Biochemist: The target is a DUF6957 domain-containing protein.

Target sequence: MSDLNTTSITTSFHGGNHCFCEPIGKILEDELIGELLFGPAWILSGSALSDEQLIRATSETFPGRSFCIVKVWMLIDVMLTDRHAQLVKNDGLISTVLYANTIIYAVDAQGDTSHGVLSGFQRSHEDCFFETEDMIYILGGRGARKQAGVAEVFALAQKCGAELWRGYD

Starting minibinder: MKGMLKLIYIIAEHYPDDPDKLKEFEKIFDEALKVLIENSKSEETKERLKEIRRKLAEIFEYVKSQ

Predicted complex (target, then binder):
Amino acid sequence: MSDLNTTSITTSFHGGNHCFCEPIGKILEDELIGELLFGPAWILSGSALSDEQLIRATSETFPGRSFCIVKVWMLIDVMLTDRHAQLVKNDGLISTVLYANTIIYAVDAQGDTSHGVLSGFQRSHEDCFFETEDMIYILGGRGARKQAGVAEVFALAQKCGAELWRGYD
Amino acid sequence: MKGMLKLIYIIAEHYPDDPDKLKEFEKIFDEALKVLIENSKSEETKERLKEIRRKLAEIFEYVKSQ
Repeated sequence: MSDLNTTSITTSFHGGNHCFCEPIGKILEDELIGELLFGPAWILSGSALSDEQLIRATSETFPGRSFCIVKVWMLIDVMLTDRHAQLVKNDGLISTVLYANTIIYAVDAQGDTSHGVLSGFQRSHEDCFFETEDMIYILGGRGARKQAGVAEVFALAQKCGAELWRGYD
Repeated sequence: MKGMLKLIYIIAEHYPDDPDKLKEFEKIFDEALKVLIENSKSEETKERLKEIRRKLAEIFEYVKSQ
């Protein structure tokens, strides 16, 4: 596989189907994730409580609820088509999702968090509590907010792998 | 479960004319669920994960049939 230019003649031989060489697709995905995770973003503050204080306070506030305390987090306003944005709104949700690099605590925690976690669509967000249909995410420390398209969210979901289903086992 | 399946459905619906991309996504999500099922410690959790896997397959079949 050539490393020179993955948009070469091979791409043109596949005619009008959106056929790019796999190296080109992987490079674009890696750049999408890089720009999303490390590019410019609006800085936000979460809870200033220590990890131990957060665990204690959250456990007392949401007994019996599925919750996850996270750090190094990002809220992503997902650019959906008008039709799909309306479908999300019809369910009482907002087209925002959470990505977090670090899990401090989770009710049903298991496995390695090296891939990060991605939430479903936002139901509500008050203070440091980001609620989705599946789980409540407690936002610790500093985080970020930015807008992104579905391609970026797909790339994040791929990166998360098995962690997408955290809390179901 | 409900929220993540909904996210995947909405995202997948943005690719109705890209069956190769949809197959790739379905494979990735299905493989991740297979690993979780295999590593699950309880039969109850295993059955819940299998139900999620079944629903995921239904989502991709619906989107691809458009």

Structural biologist: Every structure and binding outcome here is a computed prediction, not an experimental measurement.

Biochemist: Could K6I boost the binder's affinity for the target?

Structural biologist: No, it is predicted to reduce binding. K6, in the binder's first helix, forms salt bridges with the target's D91 and E133. Isoleucine packs against D91 and F121 but cannot pair with a charge, which probably explains the loss. Backbone hydrogen bonds from binder residues 2 to 4 to the target's D134 also disappear.

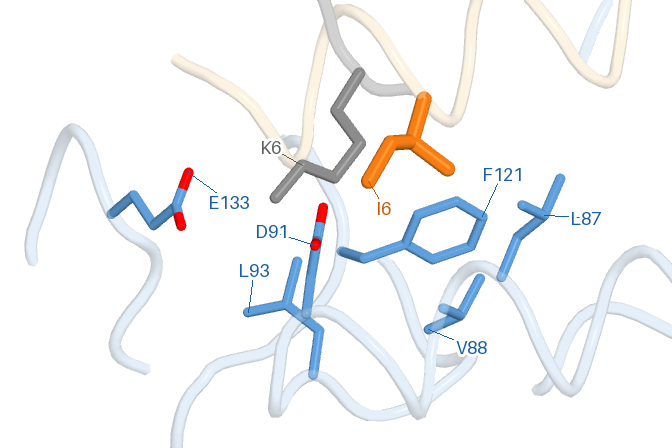
K6I near target D91, F121 and E133, with the old side chain gray, the new one orange and target residues blue. Dashes in these pictures mark polar contacts in a single prediction; the discussion ignores those that don't recur across predictions.

Biochemist: Where does the E13M mutant stand relative to the running best?

Structural biologist: About level in predicted binding, so the starting design stays. Methionine still rests against the target's H84, but gives up glutamate's hydrogen bond to it and a salt bridge with R83. Those polar contacts from the first helix appear dispensable.

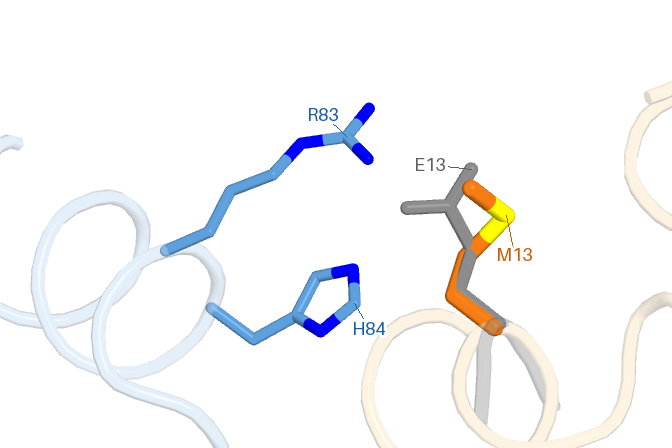
E13M beside target R83 and H84.

Biochemist: Would M1Q tighten or loosen the grip on the target?

Structural biologist: Loosen it, the prediction says. At the binder's N-terminus, methionine lies against the target's Y168, with backbone hydrogen bonds to it and D134. Glutamine keeps only the bond to Y168, perhaps because a polar side chain settles less well on that ring.

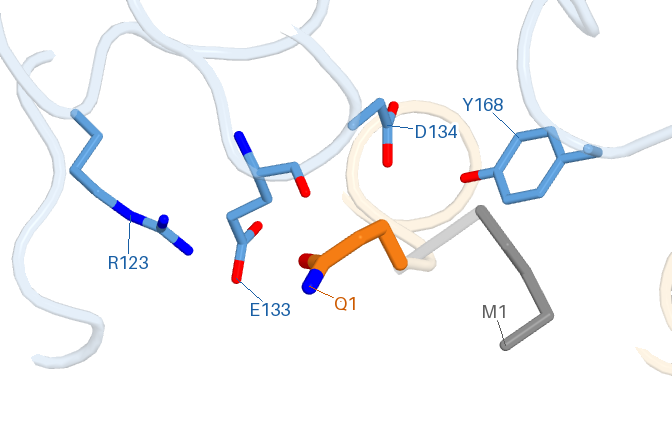
M1Q near target E133, D134 and Y168.

Biochemist: Does Y15L damage the interface?

Structural biologist: Yes, predicted binding suffers badly. Y15, in the loop after the binder's first helix, packs against the target's V150 and F154. With leucine, the binder cannot be placed reliably. A broad aromatic ring may cover this hydrophobic patch in a way leucine cannot.

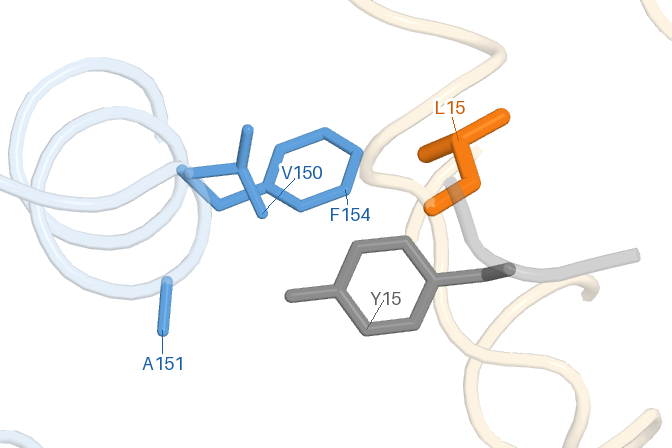
Y15L overlaid on the earlier pose, near target V150 and F154.

Biochemist: How would you describe the impact of I52F on binding?

Structural biologist: Negative, by prediction. From the binder's third helix, I52 touches the target's W165 and Y168, whereas phenylalanine makes no consistent target contact. The larger, rigid ring probably fits this space poorly, despite being hydrophobic.

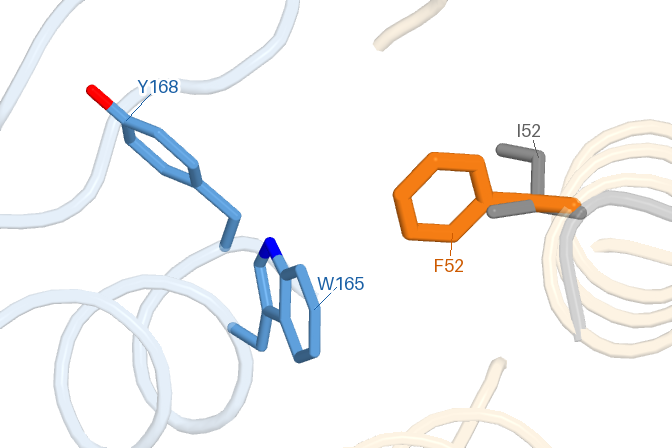
I52F near target W165 and Y168.

Biochemist: Is the mutant with M1L and G3M a weaker or stronger partner?

Structural biologist: Far weaker, as modelled, with no dependable binding pose. Both positions lie in the binder's N-terminal loop, whose backbone hydrogen-bonds to the target's D134 and Y168. Replacing glycine might crowd or stiffen that loop, but I cannot separate this from the change at M1.

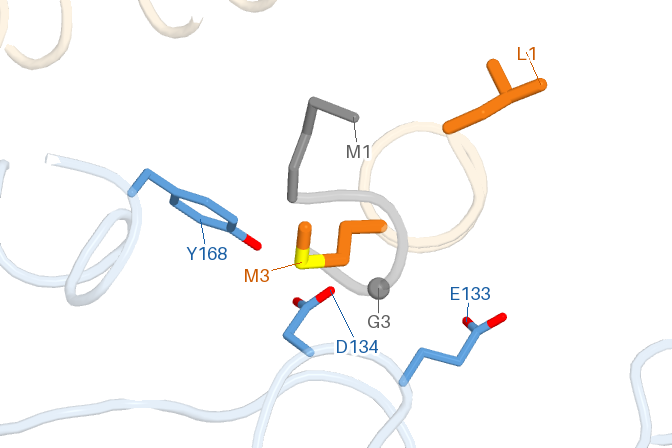
M1L and G3M overlaid on the earlier pose, near target E133, D134 and Y168.

Biochemist: Could I11L with T45S boost affinity?

Structural biologist: Yes, the pair is predicted to improve binding, and this mutant becomes the running best. In the binder's first helix, L11 meets the same target residues as isoleucine: V150, V153 and F154. In the third helix, T45 only grazes the target's Y168 and D169, while serine settles against D169. Leucine's shape or its stronger helix preference could help, but neither mutation can be credited alone.

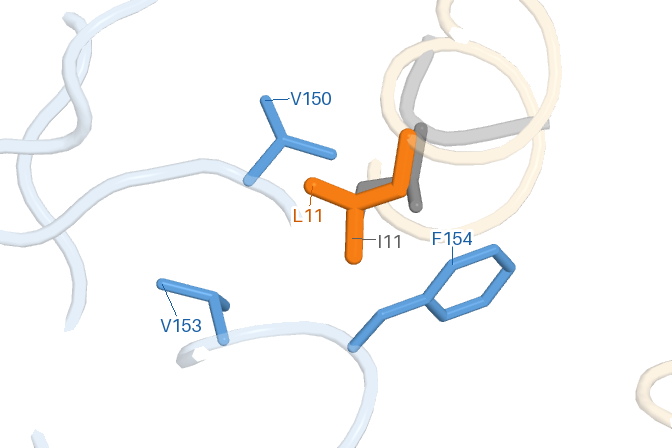
I11L beside target V150, V153 and F154.

Biochemist: Where does K2Q with F25D stand against the running best?

Structural biologist: Far behind in predicted binding, with no convincing pose. The binder's K2 forms a salt bridge with the target's E133, which glutamine cannot make. F25, in the second helix, packs against the target's F154 and Q158, so aspartate brings a charge to a largely nonpolar contact. Either change could be responsible.

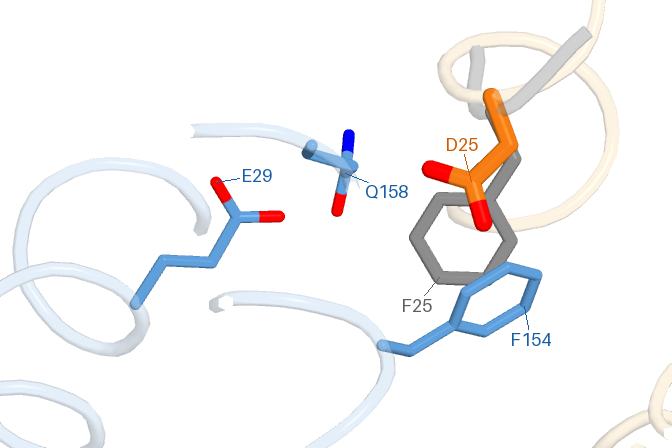
F25D overlaid on the earlier pose, near target E29, F154 and Q158.

Biochemist: Would G3Y tighten or loosen the grip?

Structural biologist: Loosen it greatly, according to the prediction, which leaves the binder's placement uncertain. The binder's G3 hydrogen-bonds to the target's D134 through its backbone. That close approach may need glycine's small size or flexibility, which would also fit the earlier mutant containing G3M.

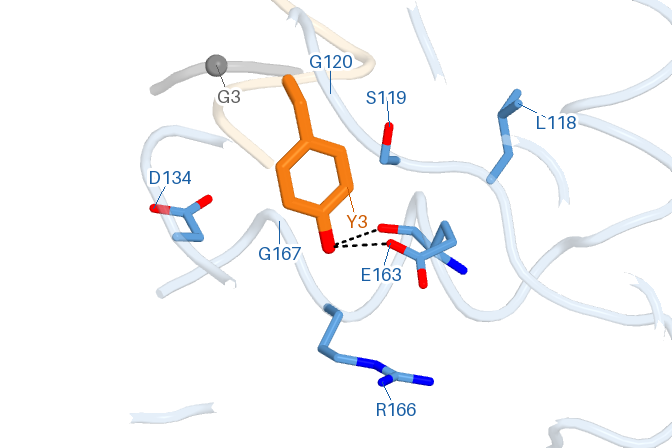
G3Y near target L118, S119, G120 and D134.

Biochemist: Does I10V with Y15V damage the interface?

Structural biologist: Yes, modelled binding suffers severely, and no reliable pose emerges. I10, in the binder's first helix, nestles among the target's L80, H84, L87, V88 and F121, and valine would fill less of that pocket. Y15V removes the ring lying on the target's V150 and F154. Given Y15L, that might suffice, though the effects are not separated here.

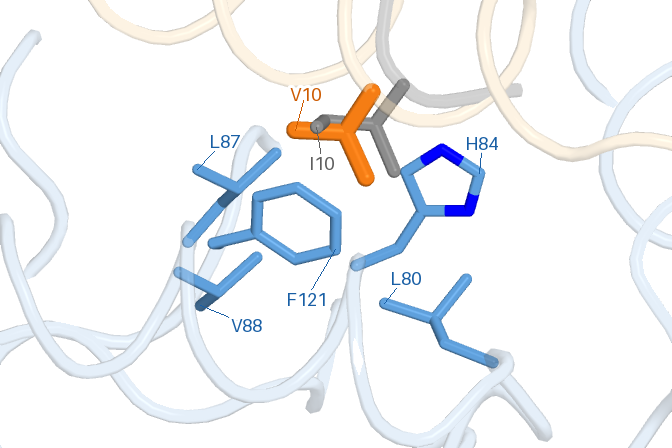
I10V among target L80, H84, L87, V88 and F121.

Biochemist: What is the impact of F25I with F29N?

Structural biologist: Strongly negative in the prediction, with no trustworthy arrangement of the complex. These phenylalanines in the binder's second helix together cover the target's F154, A157, Q158 and L164. Removing both rings and introducing a polar asparagine probably strips away too much hydrophobic contact, though each mutation's share is unknown.

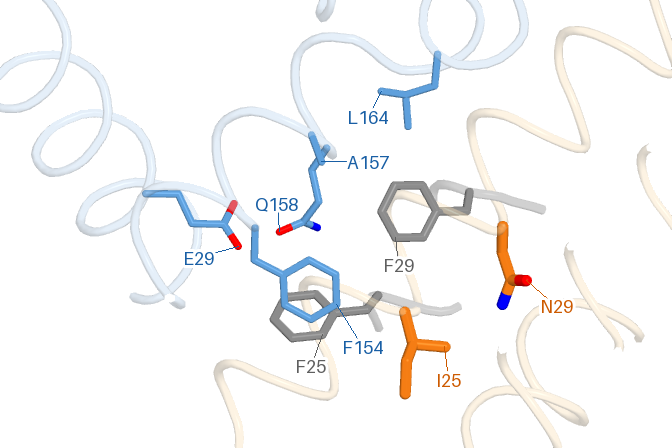
F25I and F29N overlaid on the earlier pose, near target F154, A157, Q158 and L164.

Biochemist: Is the L11K mutant a weaker or stronger partner?

Structural biologist: Much weaker, as computed, and its pose is unresolved. The binder's L11 sits against the target's V150, V153 and F154. Isoleucine also fits there, but lysine would presumably bury a charge with nothing to compensate it.

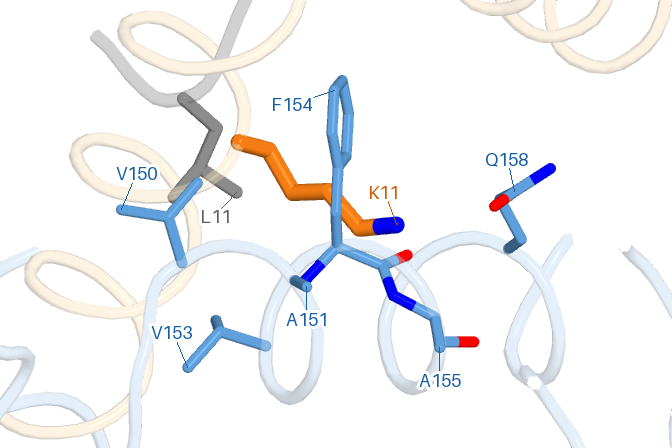
L11K overlaid on the earlier pose, near target V150, V153 and F154.

Biochemist: Could F29L boost affinity?

Structural biologist: Yes, predicted binding improves, and F29L joins I11L and T45S in the running best. The binder's F29 touches the target's F154, A157, Q158 and L164. Leucine keeps only L164 of these, but adds packing and a backbone hydrogen bond with W165. The binder's N-terminus shifts too: M1 leaves the target's Y168, M4 gains a backbone hydrogen bond to it, and G3 switches from D134 to E133. A smaller hydrophobic side chain may let the binder seat better.

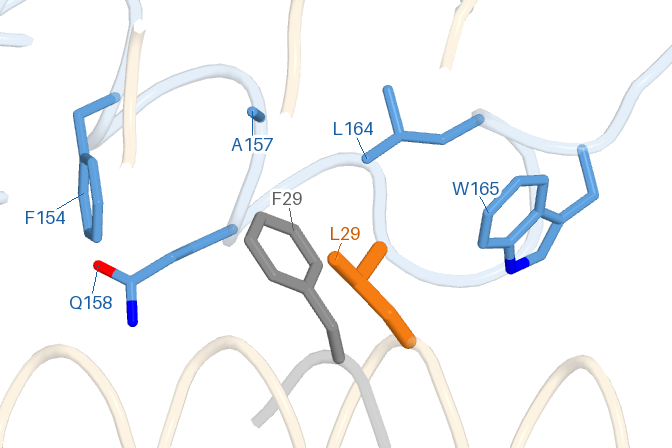
F29L near target F154, L164 and W165.

Biochemist: Where does M1S with I10V stand against the running best?

Structural biologist: Behind it in predicted binding. The binder's first residue now hardly meets the target, as either methionine or serine. V10 retains isoleucine's contacts with the target's H84 and F121, while the binder's K6 loses its packing against L93 and F121. Valine may fill its pocket less snugly, but the contacts do not settle which mutation matters.

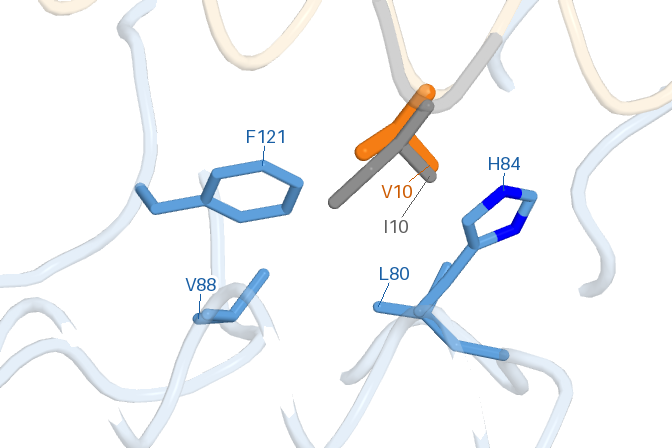
I10V near target L80, H84, V88 and F121.

Biochemist: Would K6I tighten or loosen the grip in this background?

Structural biologist: The prediction is again a looser grip. The binder's lysine packs against the target's D91, L93 and F121 and forms a salt bridge with D91. Isoleucine loses that bridge and L93, and the binder's M4 loses its backbone bonds to D134 and Y168. Both backgrounds suggest that lysine's reach and charge suit this spot.

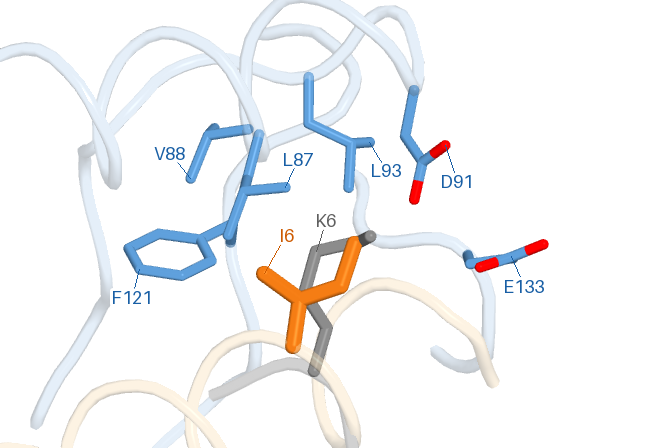
K6I near target D91, L93, F121 and E133.

Biochemist: Does M1S with F25W damage the interface?

Structural biologist: Yes, predicted binding falls sharply, leaving no credible pose. The binder's F25 fits against the target's F154, A157 and Q158, where tryptophan may be too bulky. M1 makes little contact, and the other mutant containing M1S loses less, so I suspect F25W, although it is never tested alone.

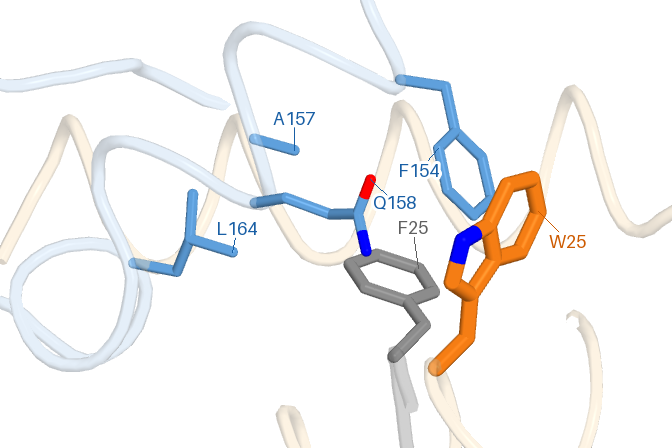
F25W overlaid on the earlier pose, near target F154, A157, Q158 and L164.

Biochemist: Which design comes out best overall?

Structural biologist: The one carrying I11L, F29L and T45S. Its predicted binding is far better than the starting design's, and its interface is modelled with confidence.

Final sequence: MKGMLKLIYILAEHYPDDPDKLKEFEKILDEALKVLIENSKSEESKERLKEIRRKLAEIFEYVKSQ

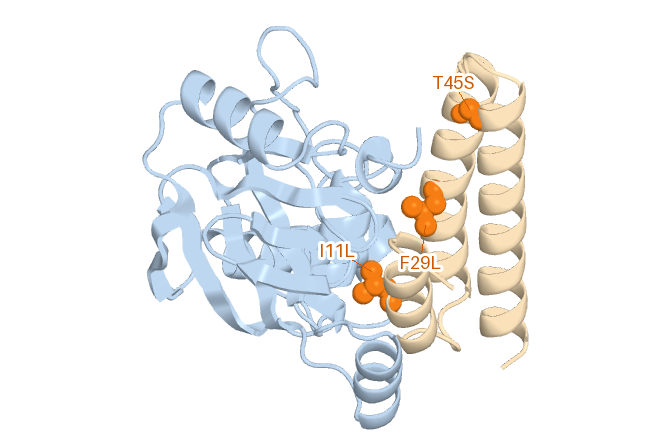
The final complex, with the target pale blue, the binder pale orange and side chains that differ from the start as orange spheres.

Biochemist: What does this target want from a binder?

Structural biologist: The predictions favor well-fitted hydrophobic side chains over two neighboring target patches. Around the target's F154, they favor the binder's L11 and aromatic Y15 and F25. Around the target's L164, W165 and Y168, they favor leucine over phenylalanine at binder position 29 and isoleucine over phenylalanine at 52. The binder's M4, L5, I8, L33 and L36 also pack there, though none is varied.

Elsewhere, they favor lysine at binder position 6 for the target's D91, glycine at 3 beside the target's E133 and D134, and probably isoleucine at 10 against the target's H84 and F121. Binder position 13 accepts methionine about as well as glutamate.

The predictions argue against a charge at binder position 11, bulk at 3 or 52, and losing the ring at 15 or the lysine at 6. The evidence for I10, F25, S45 and the preference for leucine over isoleucine at 11 is less direct, because it comes from paired mutations.